Interviewer: What is the target, and where does the binder sit?

Designer: It is a YlbF family regulator from Clostridia, possibly a single domain of it. The binder, a nanobody, starts against a helical surface mixing greasy and polar side chains. All outcomes and structures here come from computation, and none from measurement.

Interviewer: The target is: MSVSERAYELAKTLRESEEYRKYAEAKEKLQKDEENANMLQEFRRKQIELQIAEMAGEDIENCLEQLESIYQVLSMNPVVNEFLTAEYRLARLMTDVNRIIGEALDLWIDLDYVKKYMN

The starting nanobody, numbered sequentially rather than by an antibody scheme, is: QVQLQESGGGLVQAGGSLRLSCAASGQVFGIYLMGWFRQAPGKEREFVALIELRNGETYYADSVQGRFTISRDNAETTVYLQMNSLKPEDTAVYYCAAIWGFFFSSRDYTKYWGQGTQVTVSS

Modelled complex:
């Protein structure tokens, strides 16, 4: 069986996973209500602002406090919270898949090098 | 591990244009933001432009809004910066940047930088 055939099998398994199913379900609910979609959009804008600030070498402690406050507000909205939870779990699954592939091919480096290079 | 390779820098007259490219290689599946920062001599590194690879949403610094355009090649993990109406103030080393990891957690992401490419705008 070719690499491409195995990749399609992996994609099918991912699509059938509970993580993807919950993500797709939560996304559909979110998209039906403009107010919920706008709330998520605001959260994402703030996340990107934090990442830009960090990459520009700014002090991120204040940005982290702001993001935490926004997250507390979002967690009170069940539809938005369900989506954020599902997205996180799917992202973790994808990270695990990527880690397994990288380790098998020696594409990643040890943790100490990553910490040093990424500082 | 991700490696970023910039190209397209150089010398250009004020009012001219340049197009920068950045190609990512390695464990590119997981990169969710790519873009550009720049640093002029004696100045702090500053944000220029970013693109979300998932949905194509773009973000620009106020100083380049309307003059620069970031874009991507969906088939390859490559981003481009089209720089129009260049000013001497745009002179800097331009660094490609990529963010890998959980979009949700600001502290769990990994950032990658290219070596930089010089852009010089003469008057």
């Amino acid at each position: 069986m070719s690499v491409s055939e195995r990749a399609y099998e992996l994609a099918k398994t991912l699509r059938e996973s509970e993580e993807y199913r919950k993500y797709a379900e939560a996304k559909e609910k979110l998209q039906k209500d403009e107010e919920n979609a706008n709330m998520l959009q605001e959260f994402r804008r703030k996340q990107i602002e934090l990442q830009i600030a960090e990459m520009a070498g700014e002090d991120i402690e204040n940005c982290l406090e702001q993001l935490e406050s926004i997250y507390q507000v979002l967690s009170m909205n069940p539809v938005v919270n369900e989506f954020l939870t599902a997205e996180y779990r799917l992202a973790r699954l994808m990270t695990d898949v990527n880690r397994i592939i990288g380790e098998a091919l020696d594409l990643w480096i040890d943790l100490d090098y990553v910490k040093k290079y990424m500082n | 591990q991700v490696q970023l390779q910039e190209s397209g820098g150089g010398l250009v007259q004020a009012g001219g244009s340049l197009r920068l490219s950045c190609a990512a290689s390695g464990q590119v599946f997981g990169i969710y933001l790519m873009g550009w920062f720049r640093q002029a001599p004696g100045k702090e590194r500053e944000f220029v432009a970013l693109i979300e690879l998932r949905n194509g949403e773009t973000y620009y610094a106020d100083s380049v809004q309307g003059r620069f355009t970031i874009s991507r090649d969906n088939a390859e993990t490559t981003v481009y910066l089209q720089m129009n109406s260049l000013k001497p103030e745009d002179t800097a080393v331009y660094y490609c940047a990529a963010i890998w990891g959980f979009f949700f957690s600001s502290r769990d992401y990994t950032k990658y930088w290219g070596q930089g490419t010089q852009v010089t705008v003469s008057s």

What does Leu50→Asp/Tyr59→Leu do?

Designer: It ranks far worse, with no reliable pose. These CDR2 residues originally rest on target Ile52 and Ile48, respectively. Burying a charge against isoleucine is probably costly, though either edit could be responsible.

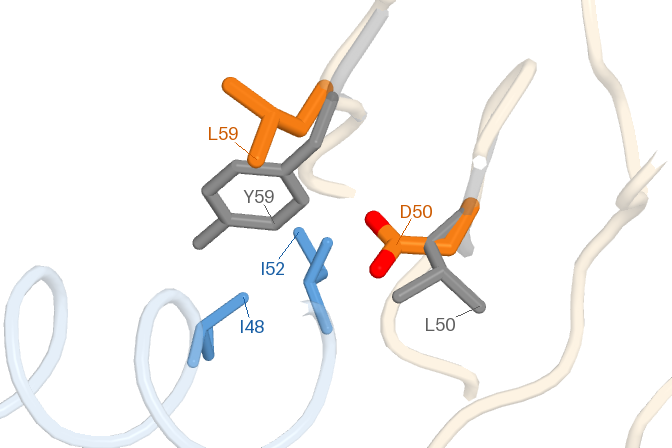
Leu50→Asp/Tyr59→Leu on the earlier pose near target Ile48 and Ile52, with old side chains gray, new ones orange and target residues blue. Here and below, any dashes link polar atoms that lie close in one sampled model; the text follows the consensus of the predictions, so the two can differ.

Interviewer: And Ile99→Glu/Phe102→Pro/Tyr112→Met, in CDR3?

Designer: This is expected to hurt badly, and the binder's placement becomes uncertain. Ile99 normally lies against target Gln51 and Met55, and Phe102 against target Thr95, while Tyr112 has no lasting contact. Glutamate may suit methionine poorly, and proline could distort the loop.

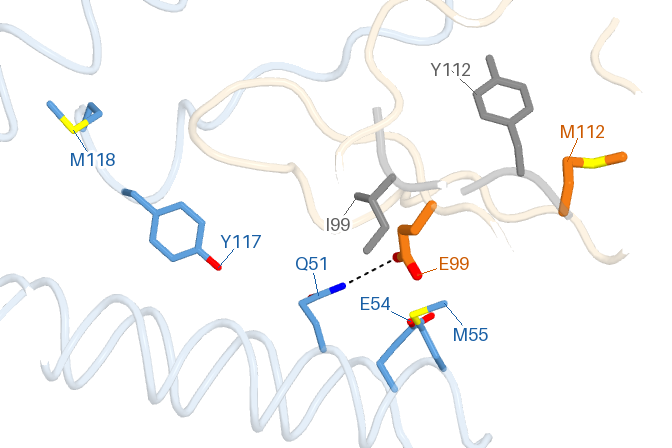
Ile99→Glu and Tyr112→Met near target Gln51, Glu54 and Met55.

Interviewer: What about Tyr32→Leu/Ser105→Gln?

Designer: The mutant ranks worse. In CDR1, leucine cannot keep tyrosine's hydrogen bond to target Gln51. In CDR3, Gln105 reaches target Tyr71 and the backbone of Leu84, but the binder shifts and sheds contacts elsewhere, which may outweigh that gain.

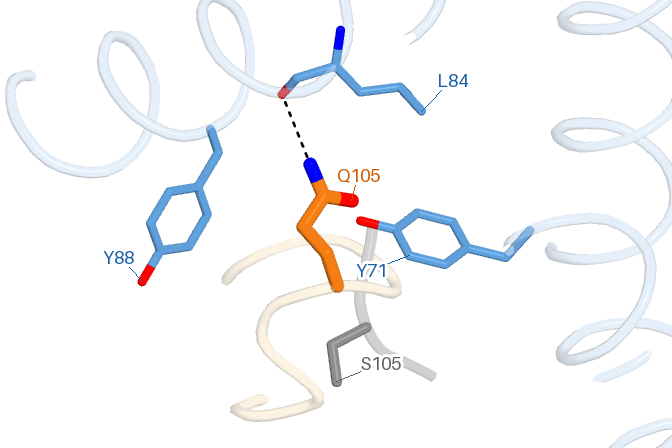
Ser105→Gln near target Tyr71, Leu84 and Tyr88, with the old binder laid onto the new pose.

Interviewer: How does Leu33→Glu/Ser106→Ile/Arg107→Lys fare?

Designer: The modelled interface deteriorates sharply, leaving no trustworthy pose. Leu33 in CDR1 and Arg107 in CDR3 previously only graze target Gln51 and Leu64, and Ser106 has no steady partner, so the contacts explain little.

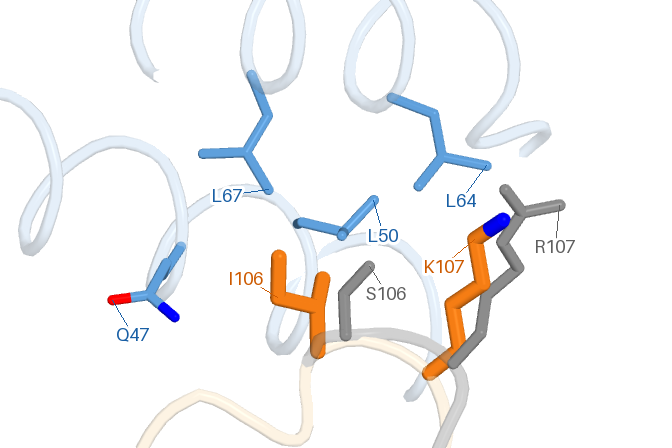
Ser106→Ile and Arg107→Lys near target Gln47, Leu64 and Leu67.

Interviewer: And Phe104→His/Ser106→Ile/Tyr109→His, all in CDR3?

Designer: It ranks better and becomes the running best. The pose shifts, and where Phe104 meets only target Gln47, His104 nestles against target Leu40, Phe43 and Leu84 and hydrogen-bonds to Arg44 and Glu87. Histidine's polar ring plausibly suits that mixed pocket. Ile106 adds packing on target Phe43, Glu68 and Tyr71, so isoleucine here need not spoil a design. Position 109 trades target Gln51 and Glu54 for a hydrogen bond to Gln47. The edits share the credit.

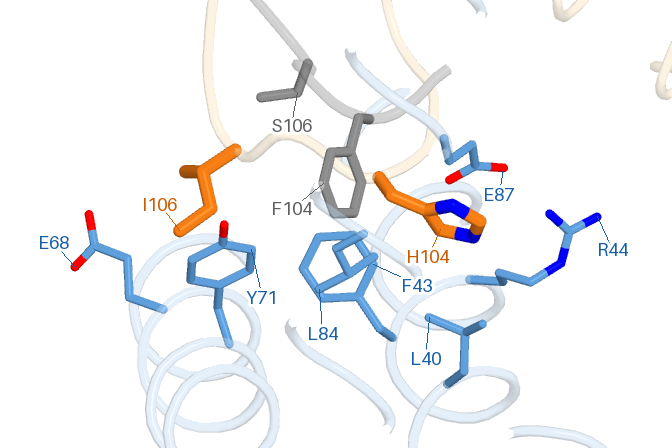
Phe104→His and Ser106→Ile among target Leu40, Phe43, Arg44, Tyr71 and Glu87.

Interviewer: From there, what does Tyr59→Met/Ile99→Ser do?

Designer: It is expected to hurt greatly. Met59 keeps target Ile48 and adds Ile52. Ser99 hydrogen-bonds to target Gln51 but leaves Met55, and the binder moves. Losing nonpolar cover over that methionine is a plausible cause.

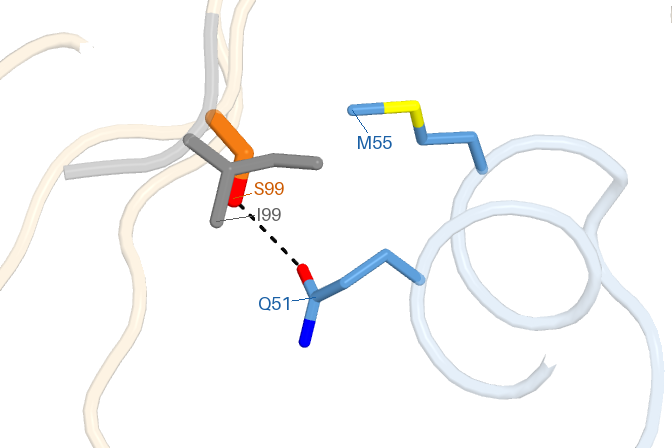
Ile99→Ser beside target Gln51 and Met55.

Interviewer: What happens with Leu50→Ile/Lys111→Ser?

Designer: It ranks much worse. Ile50 still touches target Ile52, although the pose shifts. Lys111, in CDR3, offers a salt bridge to target Glu54, a hydrogen bond to Gln51 and packing on Met55. Serine, short and uncharged, keeps none of these.

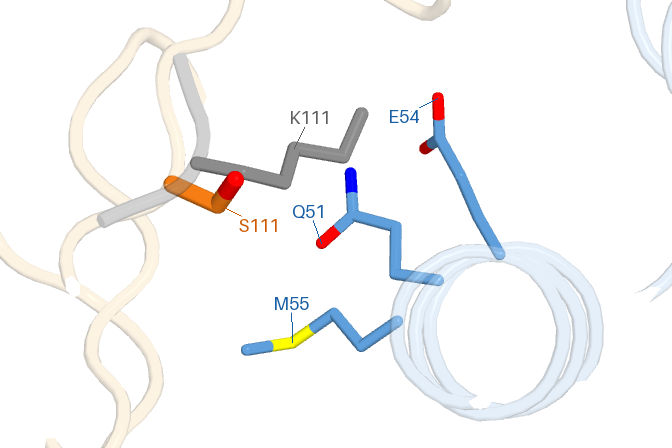
Lys111→Ser beside target Gln51, Glu54 and Met55.

Interviewer: And Gly26→Ala/Lys111→Gly/Tyr112→His?

Designer: The modelled interface deteriorates markedly. Positions 26, in CDR1, and 112 give up only faint contacts with target Trp108 and Met55. Gly111 merely brushes that methionine and the binder shifts, so I suspect the missing lysine.

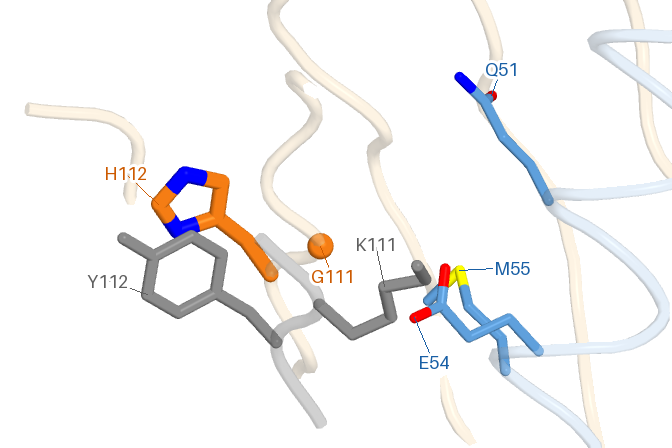
Lys111→Gly and Tyr112→His near target Gln51, Glu54 and Met55.

Interviewer: How about Ile99→Val/Lys111→Ser?

Designer: This mutant ranks worse. Val99 preserves the packing on target Gln51 and Met55, whereas Ser111 hardly reaches them and loses the salt bridge, making it the likelier cause.

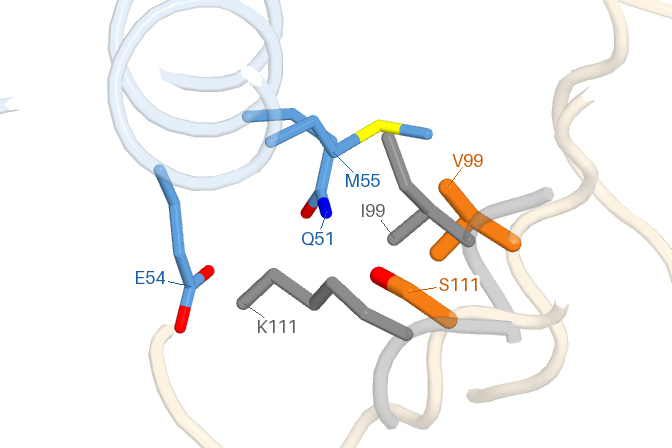
Ile99→Val/Lys111→Ser beside target Gln51, Glu54 and Met55.

Interviewer: What comes of Phe102→Leu/Phe103→Ile/Ile106→Tyr, in CDR3?

Designer: It is expected to hurt considerably. Leu102 keeps target Ala91 but loses Tyr88, and Ile103 leaves target Ile48 while gaining Glu87. Tyr106 moves off target Phe43 and Tyr71 toward Leu64 and Leu67. Reduced packing against the target's aromatic rings may be the cost.

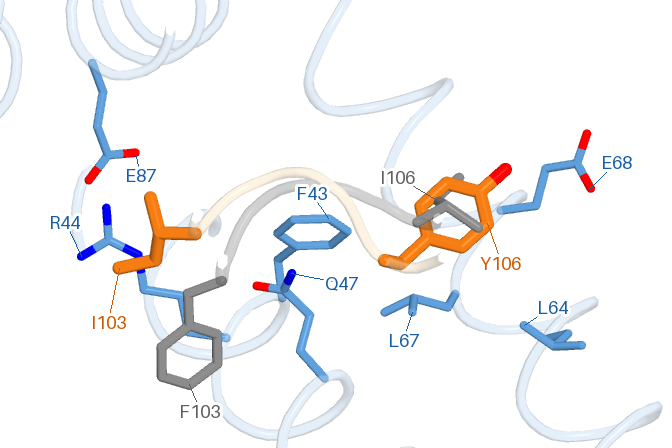
Phe103→Ile and Ile106→Tyr near target Phe43, Arg44, Leu67 and Glu87.

Interviewer: And Phe102→Trp/Phe103→His?

Designer: That ranks far worse. Trp102 retains target Tyr88 and Ala91 and adds Glu87. His103 hydrogen-bonds to that glutamate but stops packing on target Arg44, Gln47 and Ile48. Neighbouring His104 loses target Leu40, suggesting a disturbed loop.

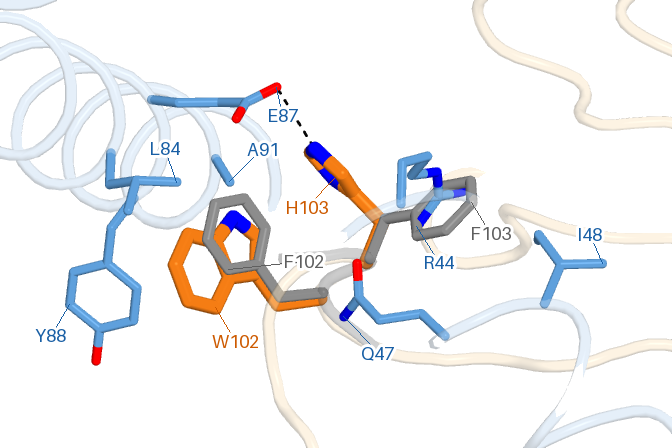
Phe102→Trp/Phe103→His near target Arg44, Ile48, Glu87 and Tyr88.

Interviewer: What about Ile106→Pro/Tyr112→Asp?

Designer: The modelled interface deteriorates severely, and no dependable pose emerges. Proline replaces the side chain lying on target Phe43 and Tyr71 and may kink CDR3. Asp112 could also be unwelcome, bringing charge near target Met55.

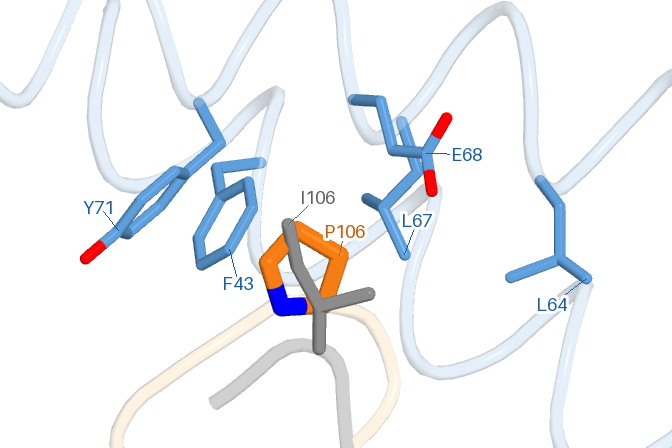
Ile106→Pro near target Phe43, Glu68 and Tyr71.

Interviewer: How does Arg54→Ala/Ala97→Asn/Ser105→Tyr do?

Designer: It ranks far worse, without a convincing placement. Removing Arg54 from CDR2 eliminates its salt bridge to target Glu87. In CDR3, Ala97 sits against target Met55 and the backbone of Ser105 bonds to target Gln47, so larger residues might crowd either spot.

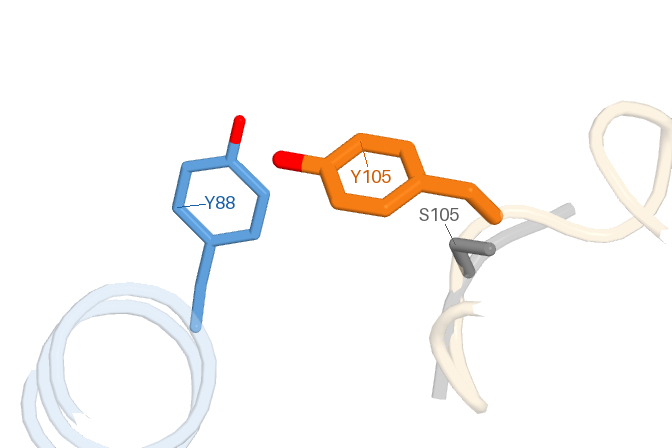
Ser105→Tyr near target Tyr88.

Interviewer: And Ile99→Val/Lys111→Thr?

Designer: It is expected to hurt. Val99 holds its contacts and Thr111 packs on target Met55, but the bonds to target Gln51 and Glu54 vanish. Packing alone apparently cannot replace lysine's reach and charge.

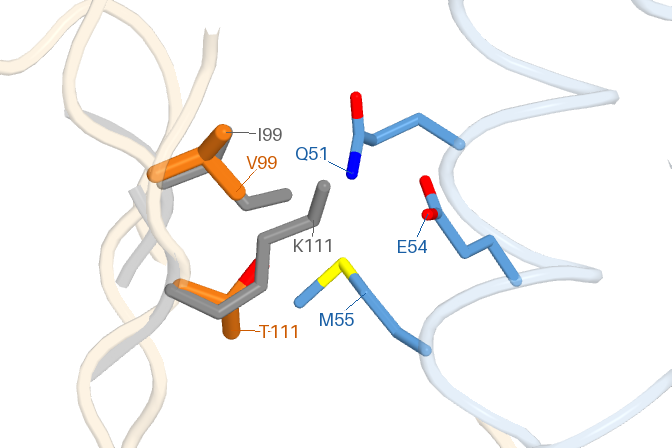
Ile99→Val/Lys111→Thr beside target Gln51, Glu54 and Met55.

Interviewer: What does Ile99→Val/Phe103→Leu do?

Designer: The modelled interface improves, making this the running best. Val99 still covers target Gln51 and Met55. Leu103 packs less widely than phenylalanine but keeps target Arg44 and the backbone bond to Gln47. That arginine leaves binder His104 and gains a salt bridge with binder Glu57 and a hydrogen bond with binder Tyr59. The smaller leucine may allow this rearrangement, though neither edit appears alone.

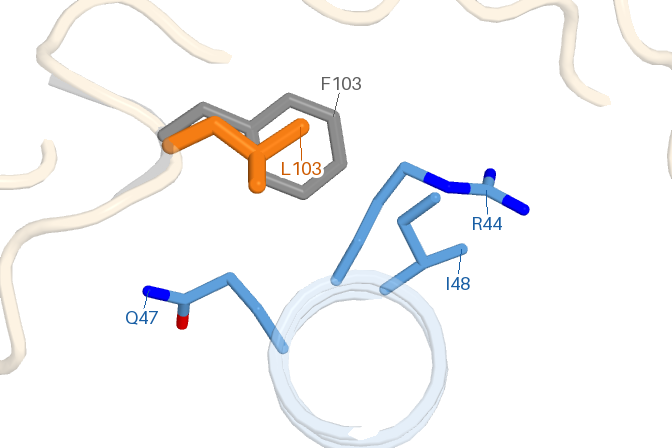
Phe103→Leu beside target Arg44, Gln47 and Ile48.

Interviewer: And Phe102→His/His104→Tyr/His109→Gln on top of that?

Designer: It ranks much worse. His102 loses target Glu87, and Gln109 hydrogen-bonds to target Gln51 instead of Gln47. Tyr104 keeps its bond to target Glu87 but leaves Leu40 and Phe43 as the pose shifts, perhaps being too large for the pocket.

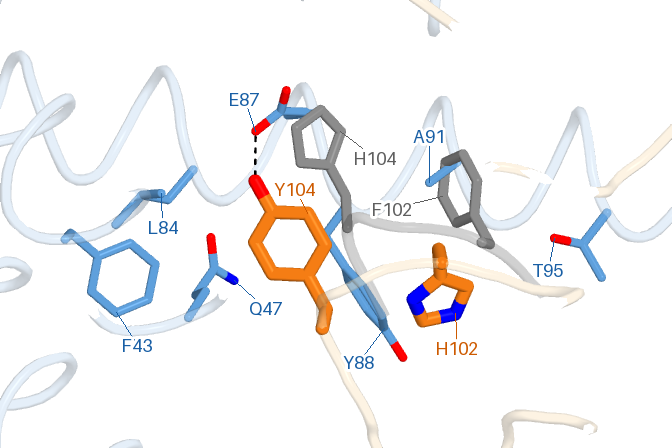
Phe102→His and His104→Tyr near target Phe43, Leu84, Glu87 and Tyr88, with the old binder laid onto the new pose.

Interviewer: Which design is best overall?

Designer: The one carrying Ile99→Val/Phe103→Leu/Phe104→His/Ser106→Ile/Tyr109→His. It ranks far better than the start, with a moderately confident predicted interface.

Its sequence is: QVQLQESGGGLVQAGGSLRLSCAASGQVFGIYLMGWFRQAPGKEREFVALIELRNGETYYADSVQGRFTISRDNAETTVYLQMNSLKPEDTAVYYCAAVWGFLHSIRDHTKYWGQGTQVTVSS

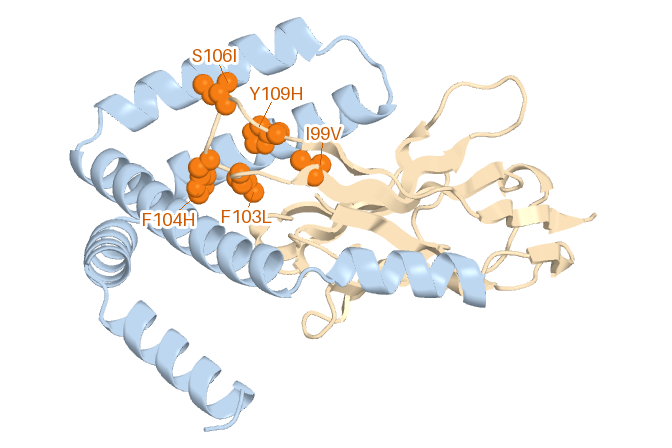
The whole final complex, with the target pale blue, the binder pale orange and side chains that differ from the start as orange spheres.

Interviewer: What does this target want from a binder?

Designer: The predictions favor nonpolar cover for target Ile48, Ile52 and Met55, supplied by binder Leu33, Leu50, Val99 and the framework's Phe37, Phe47 and Trp113. In CDR3 they favor Phe102 against target Tyr88, Leu103 against target Arg44, Ile106 against target Phe43 and Tyr71, His104 in the mixed pocket, and His109 bonding to target Gln47.

They also favor complementary charges: binder Lys111 for target Glu54, binder Arg54 for target Glu87, and binder Glu52 and Glu57 for target Arg44. Since the edits come in groups, individual blame is inferred, but the predictions argue against shortening Lys111, putting acidic or small polar residues on the greasy patch, and introducing proline into CDR3.